# Nanobody designs against an RlpA-like protein

The target is an RlpA-like protein double-psi beta-barrel domain-containing protein from Ceratobasidiaceae, possibly a single domain of it.

Target sequence: MKGFFAVATAAVAVLSSVGSSSARSSHEKRVKHTGQMTWYHPPQENDGCGYKVPDGAPAVHVSSKYWRNGENCGQWVNLKANGKQSYGIVTGECKTCPSDGIDTAPLLFNDFGPQDDGLYQCEWNFMKKGWAPADIPECD

Starting nanobody, numbered sequentially along the chain: QVQLQESGGGLVQAGGSLRLSCAASGNISDFVFIGWYRQAPGKEREFVAGIFLGFAFYADSVKGRFTISRDNAKNTVYLQMNSLKPEDTAVYYCAAQEYGDSEYYWGQGTQVTVSS

A model of the two together, with the target as the first chain:
Amino acid sequence: MKGFFAVATAAVAVLSSVGSSSARSSHEKRVKHTGQMTWYHPPQENDGCGYKVPDGAPAVHVSSKYWRNGENCGQWVNLKANGKQSYGIVTGECKTCPSDGIDTAPLLFNDFGPQDDGLYQCEWNFMKKGWAPADIPECD
Amino acid sequence: QVQLQESGGGLVQAGGSLRLSCAASGNISDFVFIGWYRQAPGKEREFVAGIFLGFAFYADSVKGRFTISRDNAKNTVYLQMNSLKPEDTAVYYCAAQEYGDSEYYWGQGTQVTVSS
């Protein structure tokens, strides 16, 4: 997810504005998780949230610990790994992930490094329900 | 059933621009996904750009050159294609999925040809 609005320009454009009332943090769950980030091919059929995931979408699967019968479907997560940051959207469950592991669609993984690396140590957190990258304040 | 109709294709010189339109018979604000794929002769159909759960995203090969947008009042999605290259030559297809459907709906496609 690169380019002007692909990440809702939330990428690193995020926070130099003086208008970042500490409210930027109010859109983010404060609990951080640390675990392995891996990647997977989205299924050809509907994924765990009940819809097909497009080939290029920044989708993630959460572990069974966080899946909770799809409670987080459509919710965004913040991902930090390999010195980079991006956002993913929950579309399904990773039944084979460790409790704090997270599994990403291939193009999202590419934001962090080559797929051949297989995995990265990742710090991640859920964003507030209803939040999307386009809601991050931007300088025009 | 959702029907999708593409328009706006044509012949353009490299470096030029085109805007594709996809008119939908359904309410596009309710779609899980609506977007664009393309297929060049002898190649597999590939993702170009889409709006998924309200978020726009792009294949790496078109980032920075193509922009997807939508007009909910007109039930239309647009693909603005700038800085076109000969390798962008393909039939461009609109595709969409409503909640609960297991298959995409597809348009009939519109030809884009980029000459050098």

None of these binders has been made or tested, and all structures and binding effects are computed predictions.

Design 1. The starting nanobody is the baseline, and the swap is arginine in place of Val32, a CDR1 residue resting on target Tyr51. The score is essentially unchanged, and the swap is not kept. Arg32 meets the same ring, while contacts gained and lost elsewhere may cancel out.

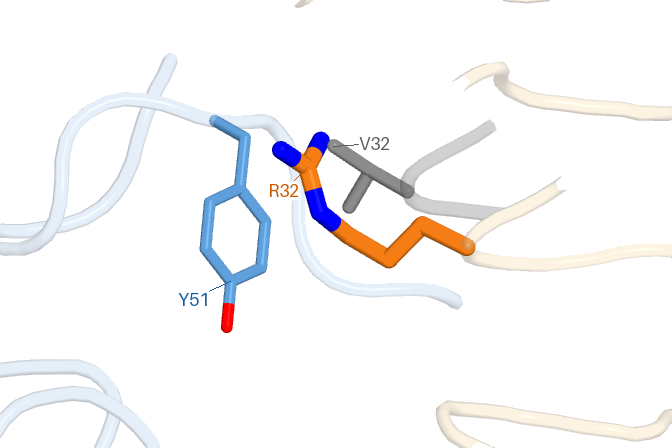
Arginine in place of Val32 beside target Tyr51, with the old side chain gray, the new one orange and target residues blue. Dashes in these pictures mark polar contacts in a single prediction; some don't hold up in repeat predictions, and the text doesn't count them.

Design 2. Three swaps come together: isoleucine in place of Phe33, valine in place of Phe52 and tryptophan in place of Tyr104. Phe33 touches target Pro54, Tyr104 touches target Lys52, and Phe52 in CDR2 covers target Tyr51, Val53, Pro54, Ala57, Ile89 and Thr91. The design is far inferior by the score. No reliable binding position emerges. Removing two rings from around Pro54 may be responsible, though the swaps cannot be separated.

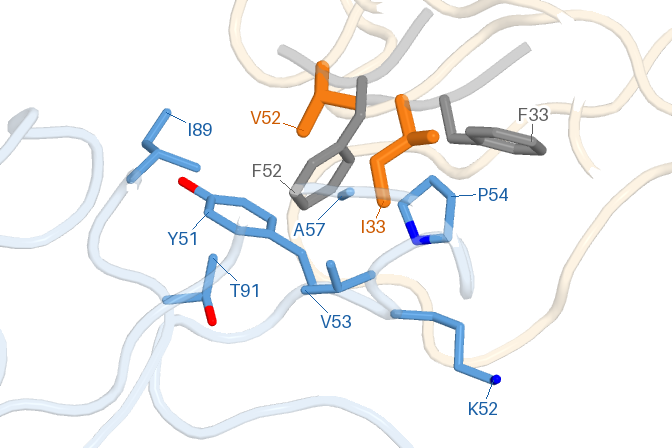
Valine in place of Phe52 and isoleucine in place of Phe33, with target residues including Tyr51, Pro54 and Ile89.

Design 3. This design has arginine in place of Val32, phenylalanine in place of Leu53 and histidine in place of Phe55. On the target, Val32 touches Tyr51, Leu53 touches Tyr51 and Ile89, and Phe55 touches Pro58, Trp76 and Pro133. It is predicted to bind more tightly and becomes the baseline. Phe53 extends its reach to target Gly74 and Trp76, and His55 gives up Pro58 but hydrogen-bonds to target Asp135. Since Arg32 alone was neutral, the CDR2 pair probably helps, through fuller packing, a polar partner for Asp135, or both.

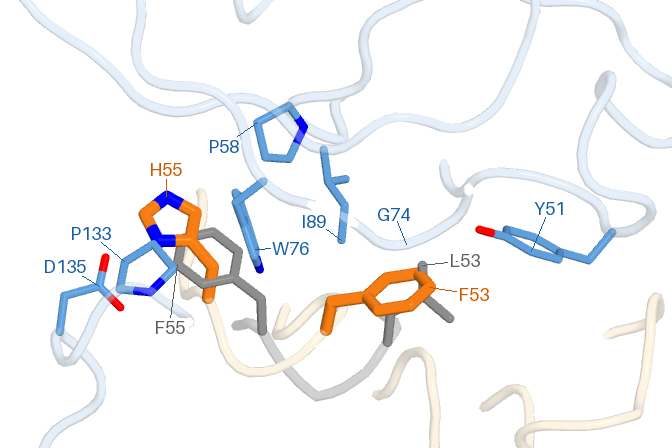
Histidine in place of Phe55 and phenylalanine in place of Leu53, near target Trp76, Ile89, Pro133 and Asp135.

Design 4. The swap is aspartate in place of Gln97, which hydrogen-bonds from CDR3 to the backbone of target Lys52. Predicted binding is weaker, so the baseline stands. Asp97 only grazes the lysine, and binder Glu103 loses its salt bridge to it. Despite its complementary charge, aspartate is probably too short to replace the glutamine's bond.

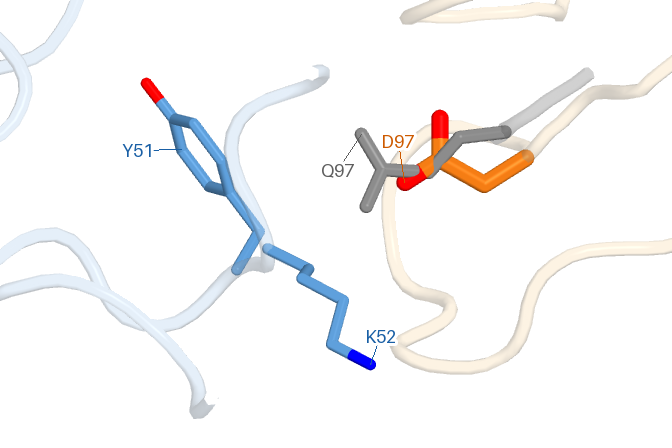
Aspartate in place of Gln97, beside target Tyr51 and Lys52.

Design 5. CDR2 takes aspartate in place of Gly54, which only brushes target Pro133, Asp135 and Ile136. The result is superior by the score and is carried forward. Asp54 makes equally faint contact, although binder Tyr104 now rests on target Lys52. The local contacts do not explain the gain.

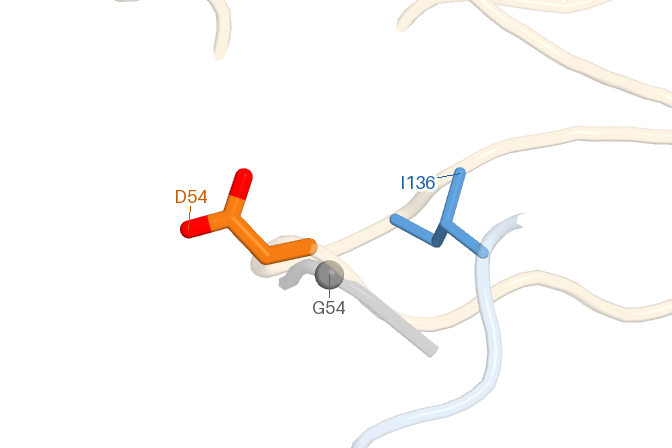
Aspartate in place of Gly54, near target Ile136.

Design 6. The swaps are serine in place of Arg32, methionine in place of Phe57 and leucine in place of Gln97. Arg32 lies on target Tyr51, Phe57 on target Pro54, Gly56, Ala57 and Pro58, and Gln97 bonds to the target's Lys52 backbone. Predicted binding is much weaker. Ser32 has no stable contact, Met57 misses Pro54, and Leu97 touches Lys52 without bonding. Binder Phe52 also loses part of its footprint, so several losses probably add up.

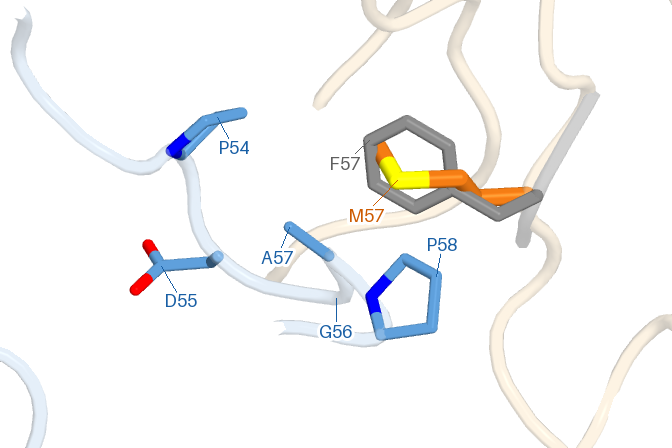
Methionine in place of Phe57, along the target loop from Pro54 to Pro58.

Design 7. The only swap is leucine in place of Phe52, whose ring spans the target patch that includes Tyr51, Pro54, Ala57 and Ile89. By the score, it is far inferior to the baseline. Leu52 retains only Pro54. Hydrophobicity alone seems insufficient here, probably because the patch suits a broad, flat ring.

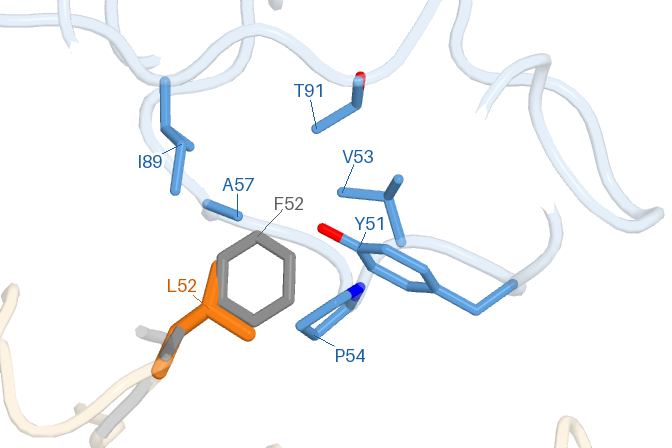
Leucine in place of Phe52, with target Tyr51, Val53, Pro54, Ala57, Ile89 and Thr91.

Design 8. This design combines asparagine in place of Arg32, serine in place of His55 and tyrosine in place of Phe57. Arg32 touches target Tyr51, His55 touches target Trp76 and Pro133 and bonds to Asp135, and Phe57 lines the target's Pro54–Pro58 loop. It is predicted to bind far more weakly. Tyr57 gains a hydrogen bond to the target's Asp55 backbone but leaves Pro54, Asn32 hardly reaches Tyr51, and Ser55 drops the Asp135 bond. The new bond apparently cannot offset these losses.

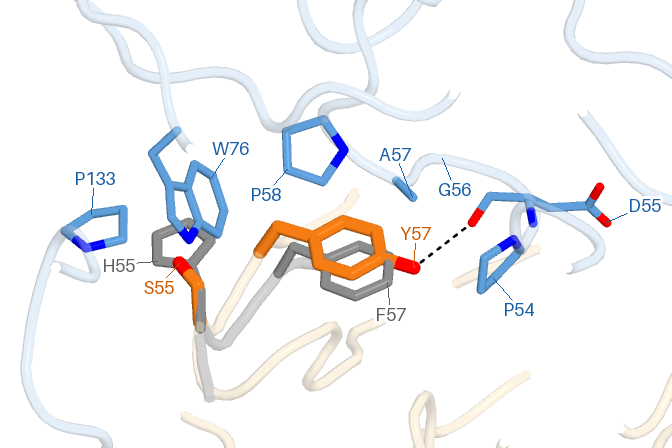
Tyrosine in place of Phe57 and serine in place of His55, with target Asp55, Pro58, Trp76 and Pro133.

Design 9. Here the binder has histidine in place of Arg32, tyrosine in place of Phe52 and phenylalanine in place of Asp101. Arg32 and Phe52 both lean on target Tyr51, Phe52 as part of its wider patch, while Asp101 only skims it. The design proves far inferior by the score. His32 keeps Tyr51, but Tyr52 loses target Tyr51, Val53 and Thr91, and Phe101 finds no lasting partner. Binder Asp60 also approaches the like-charged target Asp111. Tyrosine's hydroxyl may fit poorly, though that swap is not isolated.

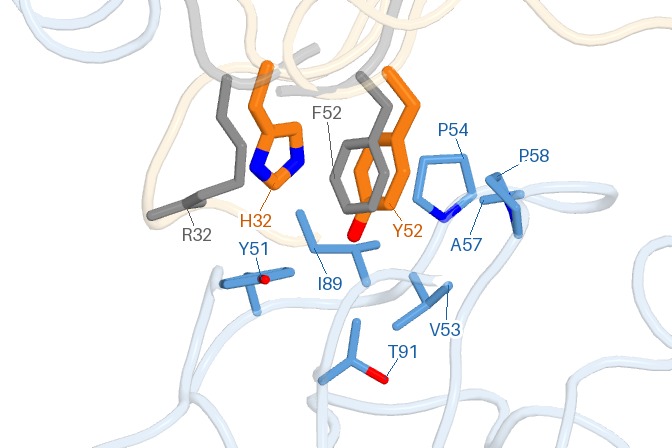
Tyrosine in place of Phe52 and histidine in place of Arg32, with target Tyr51, Pro54, Ala57 and Ile89.

Design 10. CDR1 takes leucine in place of Phe33, which sits against target Pro54. Predicted binding is much weaker. Leu33 holds no consistent contact, and the nanobody shifts on the target, with its Phe52 leaving Ile89 and its His55 leaving Pro133. Aromatic rings pack well against proline, and this one probably helps set the binder's orientation.

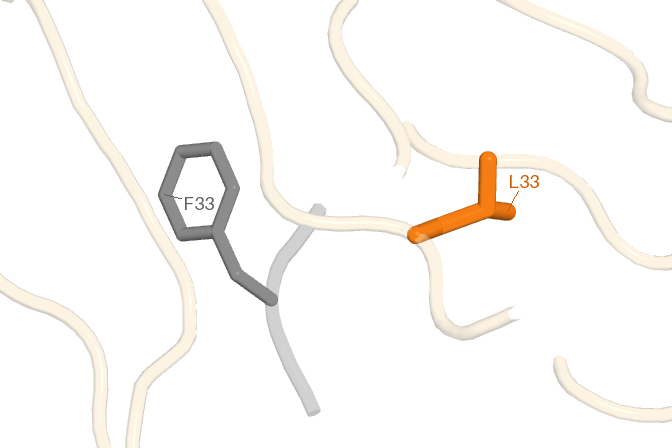
Leucine in place of Phe33 in the binder.

Design 11. The swap is valine in place of Phe57, the CDR2 ring along target Pro54, Gly56, Ala57 and Pro58. It is inferior by the score. Val57 no longer reaches Pro54, and binder Gln97 and Tyr104 let go of target Lys52. The short side chain likely gives up surface with nothing in return.

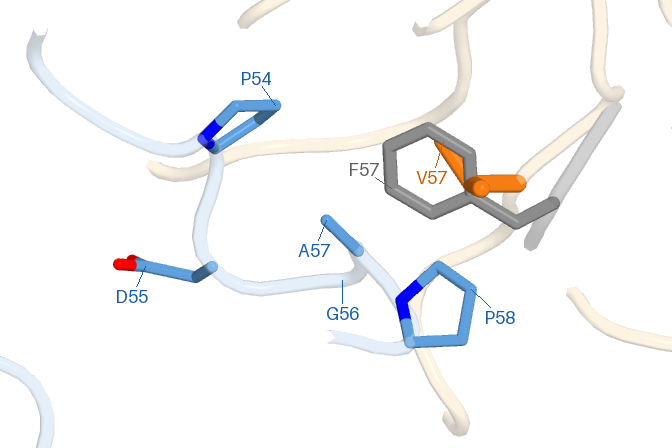
Valine in place of Phe57, beside the target loop from Pro54 to Pro58.

Design 12. CDR3 takes arginine in place of Tyr104, which lies against target Lys52. This design is predicted to bind more weakly. Arg104 merely skims the target from Lys52 to Asp55, forming no salt bridge. A positive charge beside the lysine may be unfavorable.

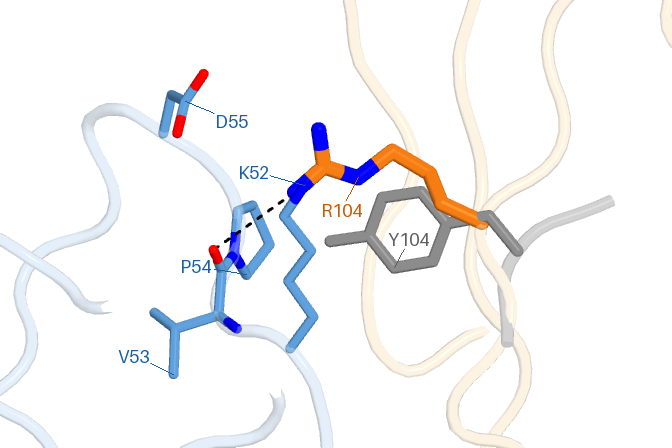
Arginine in place of Tyr104, with target Lys52, Val53, Pro54 and Asp55.

Design 13. The swap is methionine in place of Phe52, the ring covering target Tyr51, Val53, Pro54, Ala57, Ile89 and Thr91. The score rates it far inferior. Met52 keeps only Tyr51 and Pro54, suggesting that a flexible chain cannot fill the ring's space.

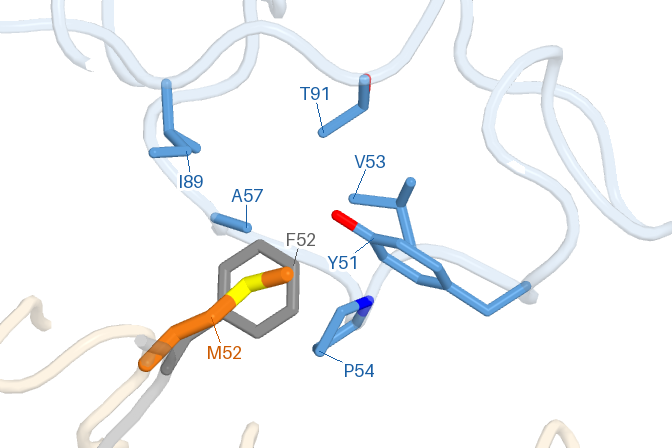
Methionine in place of Phe52, with target residues including Tyr51, Pro54 and Ile89.

Design 14. This design has arginine in place of Phe57, which follows the target's Pro54–Pro58 loop. It is predicted to bind more tightly and becomes the baseline. Arg57 keeps Pro58 and reaches a target helix, hydrogen-bonding to the Leu107 backbone and forming a salt bridge with Asp111. In the binder's framework, Tyr37 engages target Asp55 and Phe47 meets Leu107, while Phe52 settles on the loop, away from Tyr51 and Ile89. Unlike valine, arginine has the length and charge to reach new partners, which likely outweighs the lost packing.

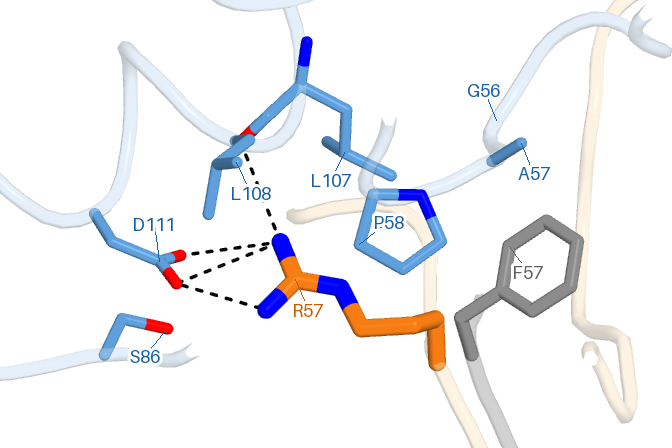
Arginine in place of Phe57, with target residues including Pro58, Leu107 and Asp111.

Design 15. CDR2 takes phenylalanine in place of Ile51, alanine in place of Phe52 and threonine in place of Phe53. On the target, Ile51 touches Ile136, Phe52 the Pro54–Pro58 loop, and Phe53 Tyr51, Trp76 and Ile89. The result is far inferior by the score. The model cannot place the binder with confidence, plausibly because two central rings disappear together.

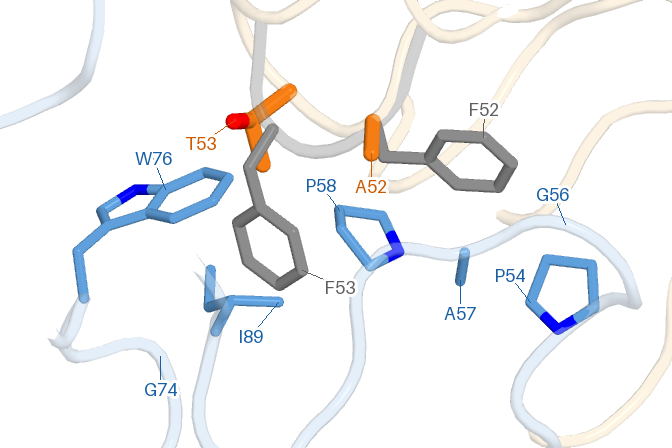
Alanine in place of Phe52 and threonine in place of Phe53, with target Pro54, Pro58, Trp76 and Ile89.

Design 16. The swap is isoleucine in place of Phe52, which now rests on target Pro54, Gly56, Ala57 and Pro58. Predicted binding is weaker. Ile52 misses Pro58, and binder Ser102 loses its backbone hydrogen bond with target Lys52. Again, an aliphatic side chain seems to cover less than the ring.

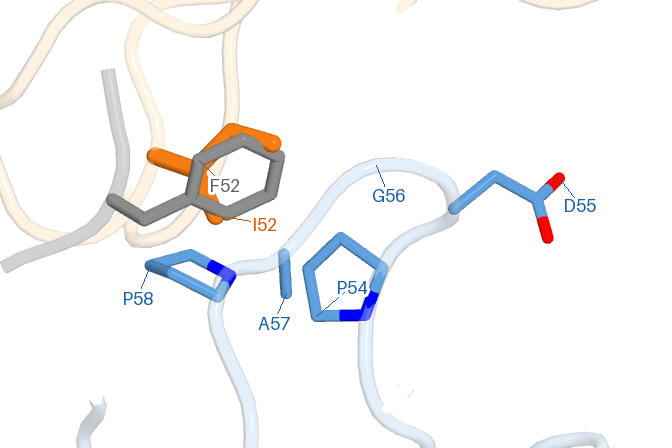
Isoleucine in place of Phe52, along the target loop from Pro54 to Pro58.

Design 17. This design has glutamine in place of Tyr104, which now touches target Lys52 and Pro54. It scores about level with the baseline and is not kept. Gln104 retains Pro54, and binder Arg57 gains a hydrogen bond to target Ser86. The ring appears dispensable here, at least when its replacement is uncharged.

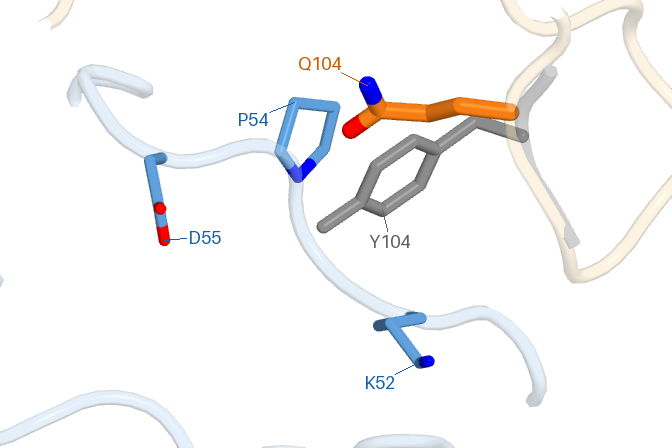
Glutamine in place of Tyr104, with target Lys52, Pro54 and Asp55.

Design 18. The swaps are asparagine in place of Arg32, arginine in place of Asp54 and serine in place of His55. Arg32 touches target Tyr51, Asp54 brushes target Asp135 and Ile136, and His55 rests on target Trp76 and Pro133. The design is predicted to bind much more weakly. Arg54 bonds to the target's Gly130 backbone and Ser55 to Asp135, but Asn32 scarcely meets Tyr51, and the bond between binder Ser102 and target Lys52 is lost. As in design 8, new hydrogen bonds apparently fail to compensate, and no single swap can be blamed.

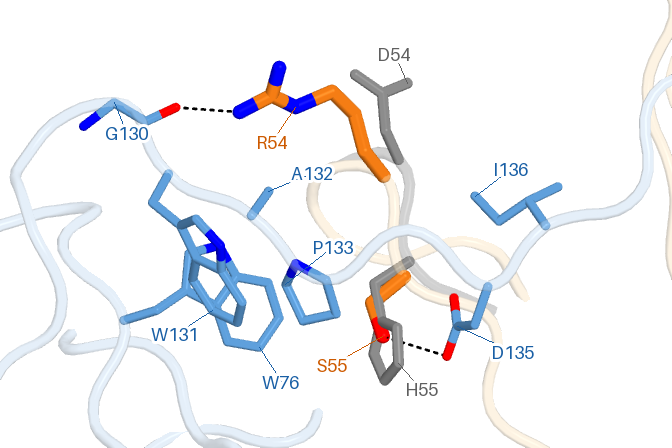
Serine in place of His55 and arginine in place of Asp54, with target Trp76, Gly130, Pro133 and Asp135.

Design 14 is the best overall, far superior to the start by the score and with a confidently predicted interface. It carries Arg32, Phe53, Asp54, His55 and Arg57.

Final sequence: QVQLQESGGGLVQAGGSLRLSCAASGNISDFRFIGWYRQAPGKEREFVAGIFFDHARYADSVKGRFTISRDNAKNTVYLQMNSLKPEDTAVYYCAAQEYGDSEYYWGQGTQVTVSS

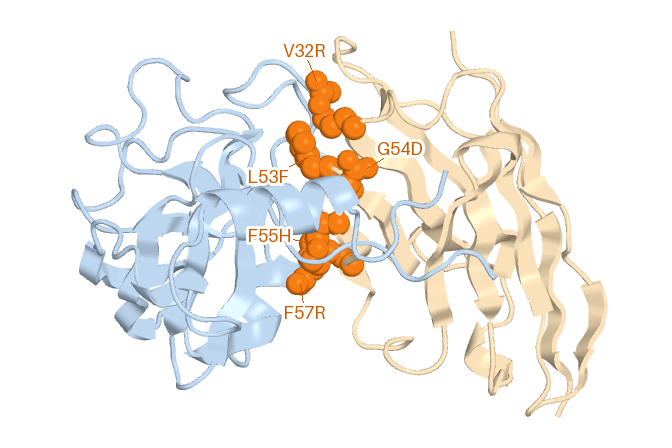
The final complex, with the target pale blue, the binder pale orange and side chains that differ from the start as orange spheres.

The predictions favor a binder that grips the target's Tyr51–Pro58 loop with aromatic rings and adds polar contacts around them. Binder positions 33 and 52 want phenylalanine near target Pro54. Position 57 does best with arginine reaching target Leu107 and Asp111, and Gln97 suits the target's Lys52 backbone. Binder Phe53 and His55 cover target Trp76 and its surroundings, though they are supported only as a combination, and Asp54 helps for unclear reasons. Position 32 accepts valine or arginine against target Tyr51, and position 104 accepts tyrosine or glutamine.

The predictions argue against aliphatic replacements for Phe33 or Phe52, valine at 57, aspartate at 97 and arginine at 104. Small polar residues at 32 and 55 appear only in much poorer combinations, so they also call for caution.